# Minibinder variants against Hymenobacter phosphoribosylpyrophosphate synthetase

The target is phosphoribosylpyrophosphate synthetase from Hymenobacter.

Target sequence: METPVYDTLMEALLALRRRGYTLDYNLAGTVARCVQVPEELRPSELHIEEVHRFEGNSNPDDSAVLYALRSGRNPAHRGVLVAAYGPYVETAAADFIQQLDAPLTAK

Starting binder sequence: SPVAQRYIFQVLRYNRLAFSPLNLEELKESRQGLKEVREEVRRQATGEEQDLLLDMIKYYLKVFNRRIKAAQ

This is the structural model for those sequences.
């Protein structure tokens, strides 16, 4: 059908919230932790439904990837995960993000 | 809006700091910086954009407060 295109990260976040992606997930070491409820998910427990990429205009640190996702553990839980890309995404998050981005990449 | 777009990235940087290995001084500086962003959001953003930004800031301030308490 259609995949919405958003001009800015802020527009995407608001639109996804209205579409039912109301939970906020953040990378915490090797898991994604939800802000609103006590839920921690491994990368294999997340289903990526949309990917939106945003490039910073005036600040190189303003690049981000926004994932619209559904919890594989609790199917009623849908939310967003924002992974800030830039020159220094160096936290333990790098391994987590890589697993999200490469499910069919054989190498 | 351009205003909300600028602040969402600033808020995301504080999210990164809130979950980073910071000492007590760095935690307090980060918390103060985020409080200043909160005041700018209160003055310059409106509507649903302001609500979303303030919700995020509120959560990250709670994280900083808990880490500061634990480090004292």
């Amino acid at each position: 059908m259609e995949t919405p295109v958003y001009d800015t990260l802020m527009e995407a976040l608001l639109a996804l919230r209205r579409r039912g992606y109301t939970l906020d997930y953040n990378l915490a070491g090797t898991v994604a932790r939800c802000v609103q409820v006590p839920e921690e998910l491994r990368p294999s427990e997340l289903h990526i439904e949309e990917v939106h990429r945003f490039e910073g205009n005036s600040n190189p640190d303003d690049s981000a990837v926004l994932y619209a996702l559904r919890s594989g553990r609790n199917p009623a839980h849908r939310g967003v995960l924002v992974a800030a890309y830039g020159p220094y995404v160096e936290t333990a998050a790098a391994d987590f993000i890589q697993q999200l981005d490469a499910p069919l990449t054989a190498k | 809006s351009p205003v909300a777009q600028r602040y969402i990235f600033q808020v995301l940087r504080y999210n990164r700091l809130a979950f980073s290995p910071l000492n007590l001084e760095e935690l307090k500086e980060s918390r103060q910086g985020l409080k200043e962003v909160r005041e700018e959001v209160r003055r310059q953003a409106t509507g649903e954009e302001q609500d979303l930004l303030l919700d995020m800031i509120k959560y990250y301030l709670k994280v900083f407060n808990r880490r500061i308490k634990a480090a004292q």

All structures and binding outcomes described here are computed predictions, not measurements.

## F9L, F19Q and L53F

With F9L, F19Q and L53F, the binder is predicted to hold the target more loosely than the parent sequence, here the starting design. Before the swaps, binder F9 in helix 1 rests against target L9 and D62, binder F19 grazes target N26 and R33, and binder L53 in helix 3 meets target M10. The variant cannot be placed reliably on the target. Removing rings from helix 1 or crowding target M10 could be responsible, but the effects cannot be separated. The swaps are dropped.

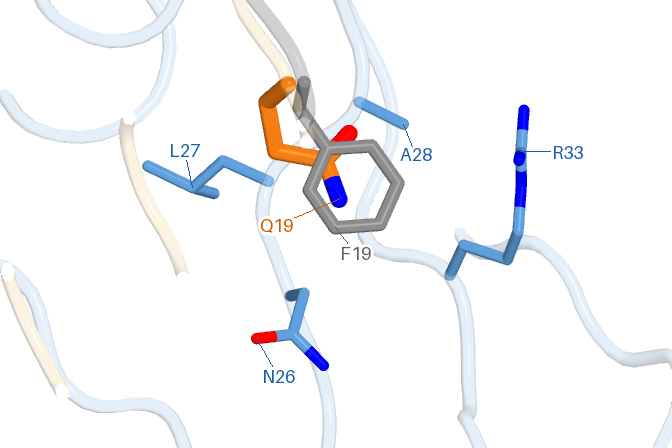
F19Q laid onto the parent's pose near target N26 and R33, with the old side chain gray, the new one orange and target residues blue. Here and below, any dashes link polar atoms that lie close in one sampled model; some don't hold up in repeat predictions, and the text doesn't count them.

## R16I, F19E and E48W

Following R16I, F19E and E48W, predicted binding is sharply reduced. In the parent sequence, binder R16 lies against target Y88, and binder E48 forms a salt bridge with target R18. Tryptophan cannot keep that charge pair, and glutamate puts a charge where the binder's F19 ring was. Either may hurt, though the variant has no dependable pose to confirm it. The parent sequence stays.

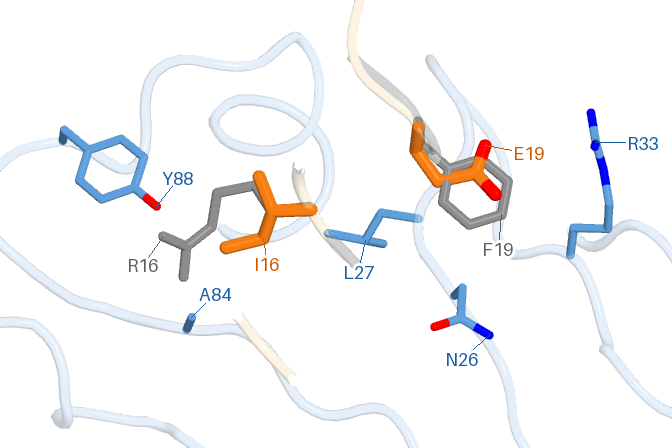
R16I and F19E laid onto the parent's pose, with target N26, R33, A84 and Y88.

## E25K

With E25K, the binder likely ranks alongside the parent sequence. Binder position 25 is in helix 2, and neither glutamate nor lysine keeps a steady contact with the target, which probably explains why reversing the charge is tolerated. The swap is not kept.

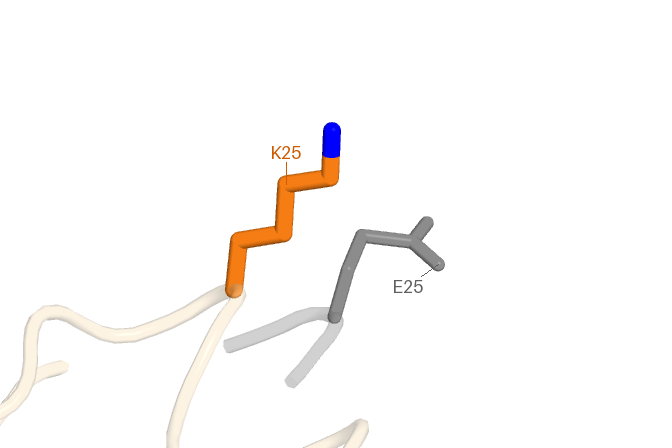
E25K on the binder, with no target residue near enough to draw.

## D55L

D55L is likely a wash. Binder D55 in helix 3 forms a salt bridge with target R17, whereas leucine only brushes that arginine. The charge pair appears to add little net benefit, as can happen when water competes for both partners. D55 stays.

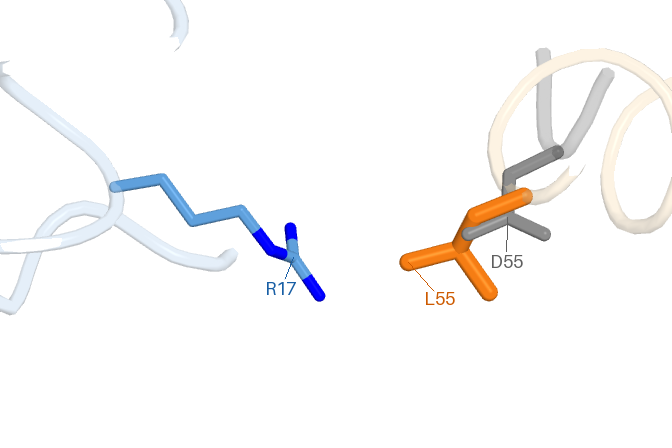
D55L beside target R17.

## L53R

The L53R variant is predicted to bind far more loosely than the parent sequence. Binder L53 sits against target M10, a good nonpolar match, and with arginine there the complex has no trustworthy pose. A likely reason is the cost of pushing a charged group against a methionine that cannot compensate it. The swap is discarded.

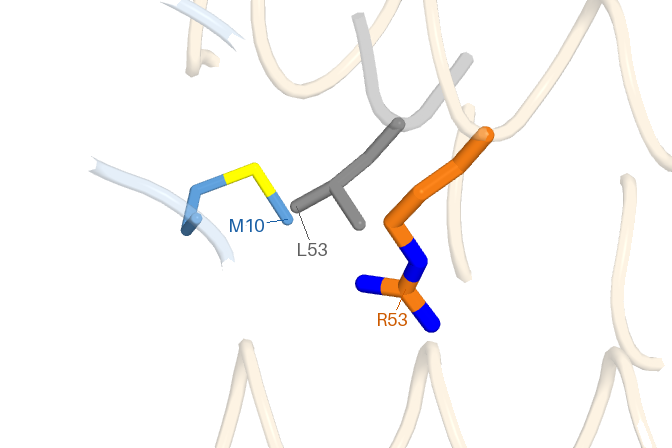
L53R beside target M10.

## R16K

Following R16K, modelled binding is essentially unaltered. Binder R16 in helix 1 leans on the ring of target Y88. Lysine keeps the positive charge but lacks the flat guanidinium group and hardly reaches the ring, so close contact here seems dispensable. R16 stays.

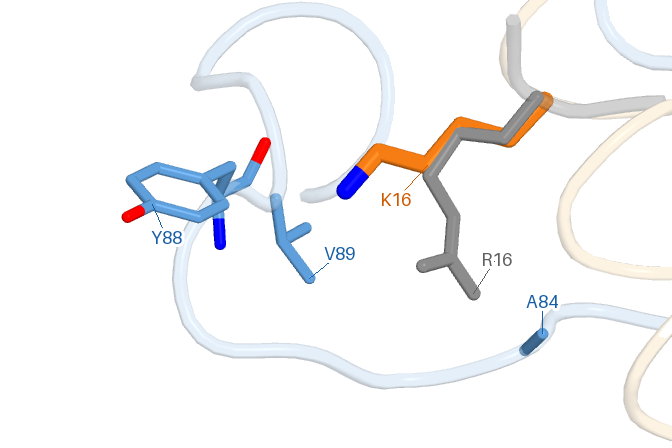
R16K with target A84, Y88 and V89.

## R13H

With R13H, the binder likely ranks level with the parent sequence. Binder R13 in helix 1 forms salt bridges with D61 and D62 in a target loop, while histidine makes no lasting contact. Elsewhere, binder Y60 gains a hydrogen bond to target N26. That bond may offset the loss, or the salt bridges may simply be worth little. The swap is not carried forward.

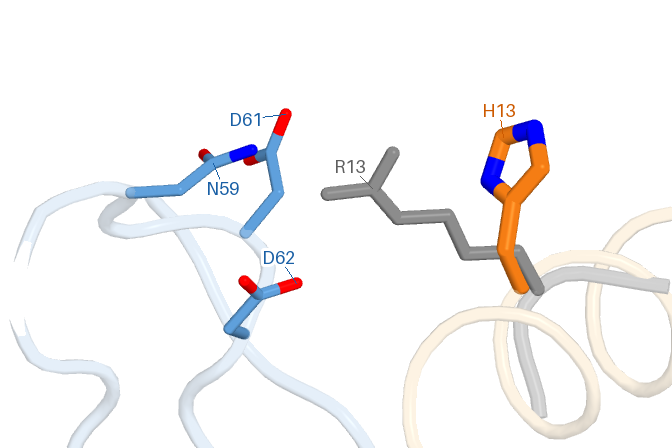
R13H with target N59, D61 and D62.

## F9I, L12I and R13T

Together, F9I, L12I and R13T are likely a wash. Binder position 9 loses its contacts with target L9 and D62, and position 13 loses its salt bridges. At binder position 12, leucine touches target V82, whereas isoleucine meets target L9. This may partly replace the missing phenylalanine ring, though the combined swaps leave that uncertain. The parent sequence is retained.

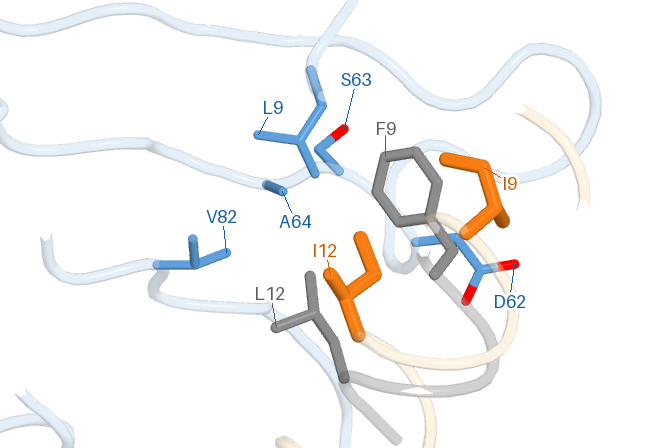
L12I and F9I with target L9, D62, A64 and V82.

## Q5W

Q5W is expected to loosen the binder's hold on the target. Binder Q5, early in helix 1, lies against target T8, and the tryptophan variant settles into no reliable pose. The large, rigid indole may fit poorly in a spot that suits a slimmer, flexible polar side chain. The swap is dropped.

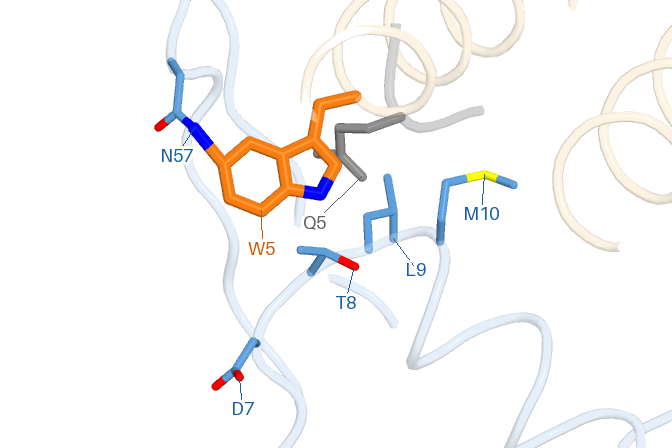
Q5W with target D7, T8, L9 and M10.

## R13Q

Following R13Q, predicted binding is about the same. Glutamine gives up the salt bridges to target D61 and D62 and forms no steady contact in their place. Taken with the histidine and threonine variants, this suggests that binder position 13 needs no positive charge despite facing an acidic loop. R13 stays.

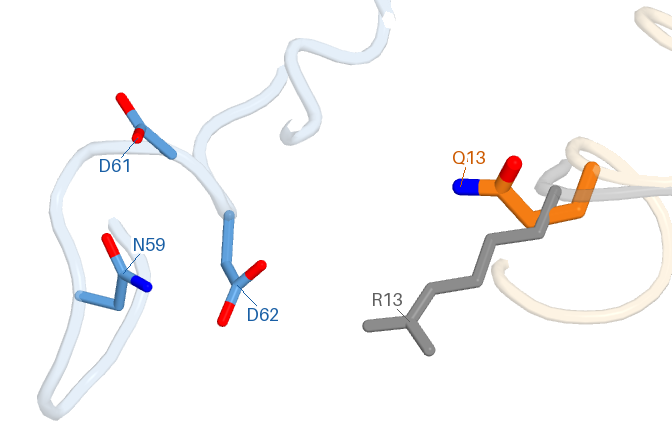
R13Q with target N59, D61 and D62.

## I8L

With I8L, the binder likely ranks above the parent sequence. Both side chains reach from helix 1 into the nonpolar patch formed by target L9, M10 and L13, and binder A4 loses its contact with target M10 after the swap. The contacts alone do not explain the gain. Leucine branches farther from the backbone and generally suits helices better than isoleucine, so a better fit or a steadier helix is plausible. I8L joins the parent sequence.

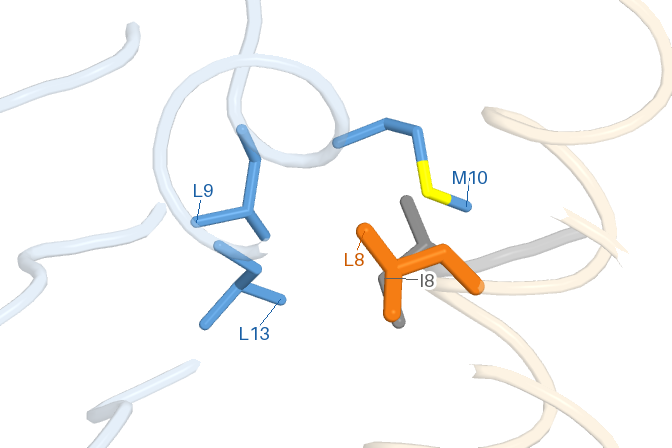
I8L with target L9, M10 and L13.

## F19L

F19L is likely a setback. In the parent sequence, which now carries L8, binder F19 in helix 1 lies across target N26, R33 and V35. Leucine loses these contacts and only grazes target E90. A broad, flat ring probably covers this surface in a way that a smaller, branched side chain cannot. F19 stays.

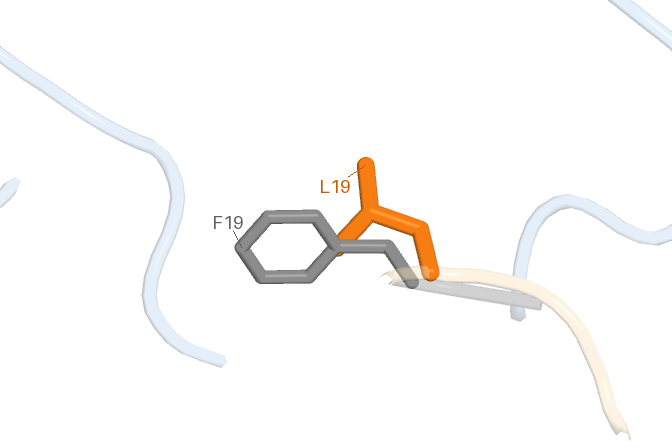
F19L with the old binder laid onto the new pose and no target residue near enough to draw.

## Q5E, E40G and Y59G

The variant combining Q5E, E40G and Y59G is predicted to bind more tightly. In the parent sequence, binder Q5 hydrogen-bonds to the backbone of target M10. Glutamate bonds to the backbone of both target L9 and M10 and rests against T8. These residues lie at the start of a target helix, where free backbone NH groups typically welcome a negative charge.

Binder position 40 in helix 2 has no steady target contact before or after. In helix 3, binder Y59 lies against target V35 and Q36, while glycine scarcely reaches V35. Binder R13 also regains a salt bridge with target D62. Q5E is a chemically appealing explanation, but no variant isolates it, so the gain belongs to the set. All three swaps enter the parent sequence.

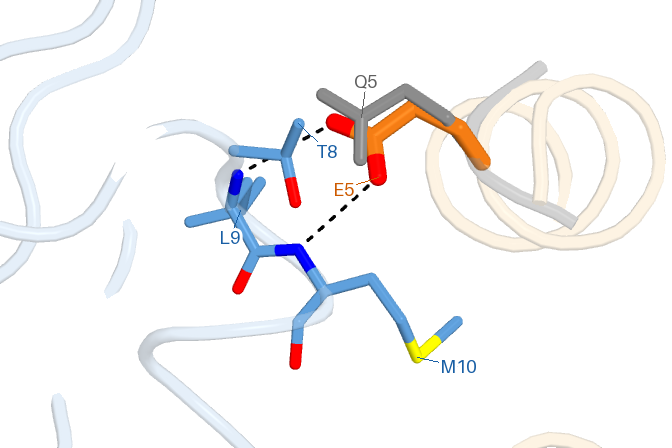
Q5E with target T8, L9 and M10.

## N15A

Following N15A, computed binding is enhanced. Binder N15 in helix 1 touches and hydrogen-bonds to target N26, a strand residue that alanine only skims. In its place, binder Y60 from helix 3 now lies against N26 and hydrogen-bonds to it. The smaller side chain may make room for the tyrosine, and alanine also favors helices more than asparagine does. The Y60 bond appears with R13H too, without a gain, so it may not be the whole explanation. N15A is carried forward.

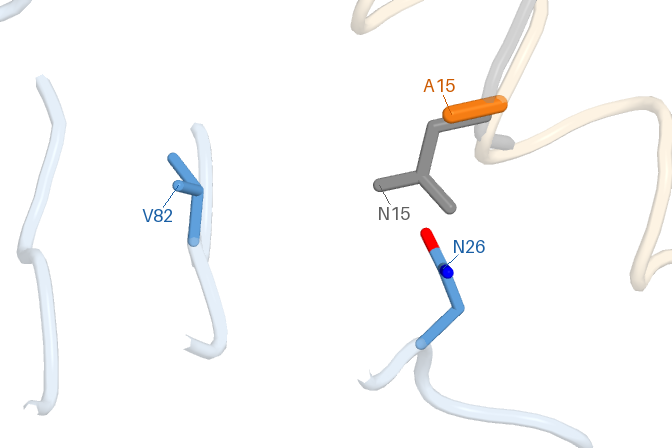
N15A with target N26 and V82.

## L52Y

With L52Y, the binder likely ranks alongside the parent sequence. Binder L52 in helix 3 nestles against L13, L14 and R17 on the target helix. Tyrosine keeps these contacts and adds target M10, which binder A4 also touches again. The site seems to have room for a ring, but the added contact brings no clear benefit. L52 stays.

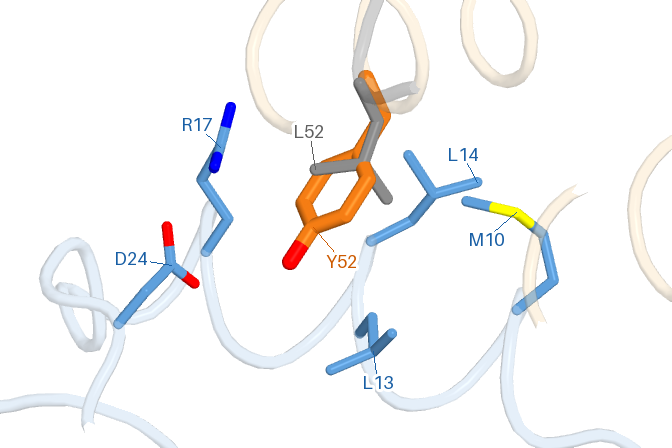
L52Y with target M10, L13, L14 and R17.

## R16A

R16A is likely neutral. In the current parent sequence, binder R16 makes only glancing contact with target A84 and Y88, and alanine makes none that persists. There appears to be little to lose by trimming this side chain. The swap is not kept.

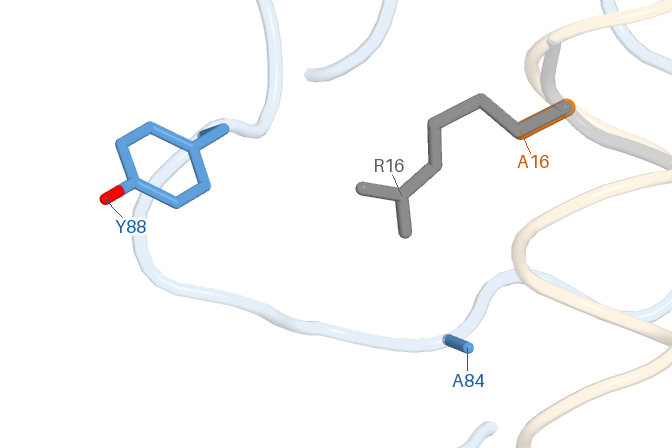
R16A with target A84 and Y88.

## R16V

The R16V variant is predicted to bind much like the parent sequence. Valine sits against target Y88, where arginine only brushes A84 and Y88. Since lysine, alanine and valine all leave the outcome about the same, binder position 16 seems permissive. By extension, R16I may not be the main cause of the earlier triple swap's steep drop, although isoleucine is never tested alone. R16 stays.

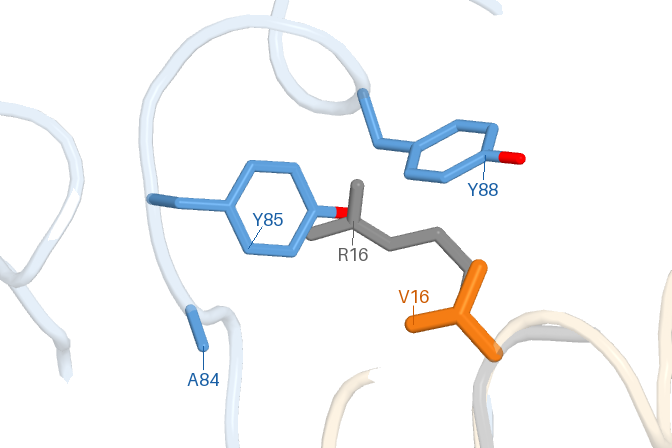
R16V with target A84, Y85 and Y88.

## F19Y, E49I and D55L

Following F19Y, E49I and D55L, predicted binding is largely unaltered. Tyrosine at binder position 19 covers target N26, A28, R33 and V35 just as phenylalanine does, consistent with a preference for an aromatic ring. Isoleucine at binder position 49 keeps glutamate's contact with target M10. D55L again trades the salt bridge with target R17 for a faint touch, and binder E5 gains a hydrogen bond to target T8. Small effects could be cancelling, and none of the swaps is kept.

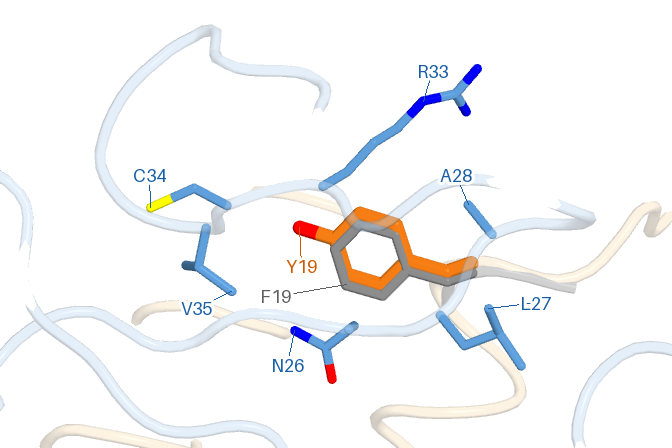
F19Y with target N26, A28, R33 and V35.

## The design with Q5E, I8L, N15A, E40G and Y59G

The best design overall carries Q5E, I8L, N15A, E40G and Y59G. It is predicted to bind far better than the starting design, and its interface is modelled with confidence.

Final binder sequence: SPVAERYLFQVLRYARLAFSPLNLEELKESRQGLKEVREGVRRQATGEEQDLLLDMIKGYLKVFNRRIKAAQ

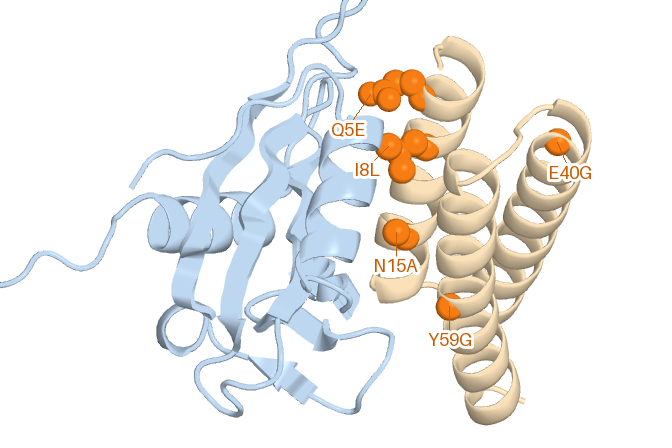
The whole final complex, with the target pale blue, the binder pale orange and the side chains that differ from the start as orange spheres.

## What the predictions favor against this target

The predictions favor nonpolar cover for the target helix bearing L9, M10, L13 and L14. Binder L8, L52 and L53 supply much of it, helped by F9 and E49, while binder L12 meets target V82. Leucine is preferred to isoleucine at position 8, and position 52 accepts leucine or tyrosine. At binder position 5, the favored design has a glutamate that accepts hydrogen bonds from the target backbone, though its benefit is seen only together with E40G and Y59G.

Around target N26, A28, R33 and V35, the predictions favor an aromatic ring at binder position 19 and a small alanine at 15, with binder Y60 bonding to N26.

Charge pairs appear less important. Binder R13 and D55 can each lose their salt bridges without a clear cost, while the bridge from binder E48 to target R18 is never tested alone. Binder positions 16 and 25 also tolerate the single swaps tried. The changes to avoid, going by the predictions, are a bulky tryptophan at position 5, loss of the ring at 19 and, above all, a charged arginine at 53 against target M10.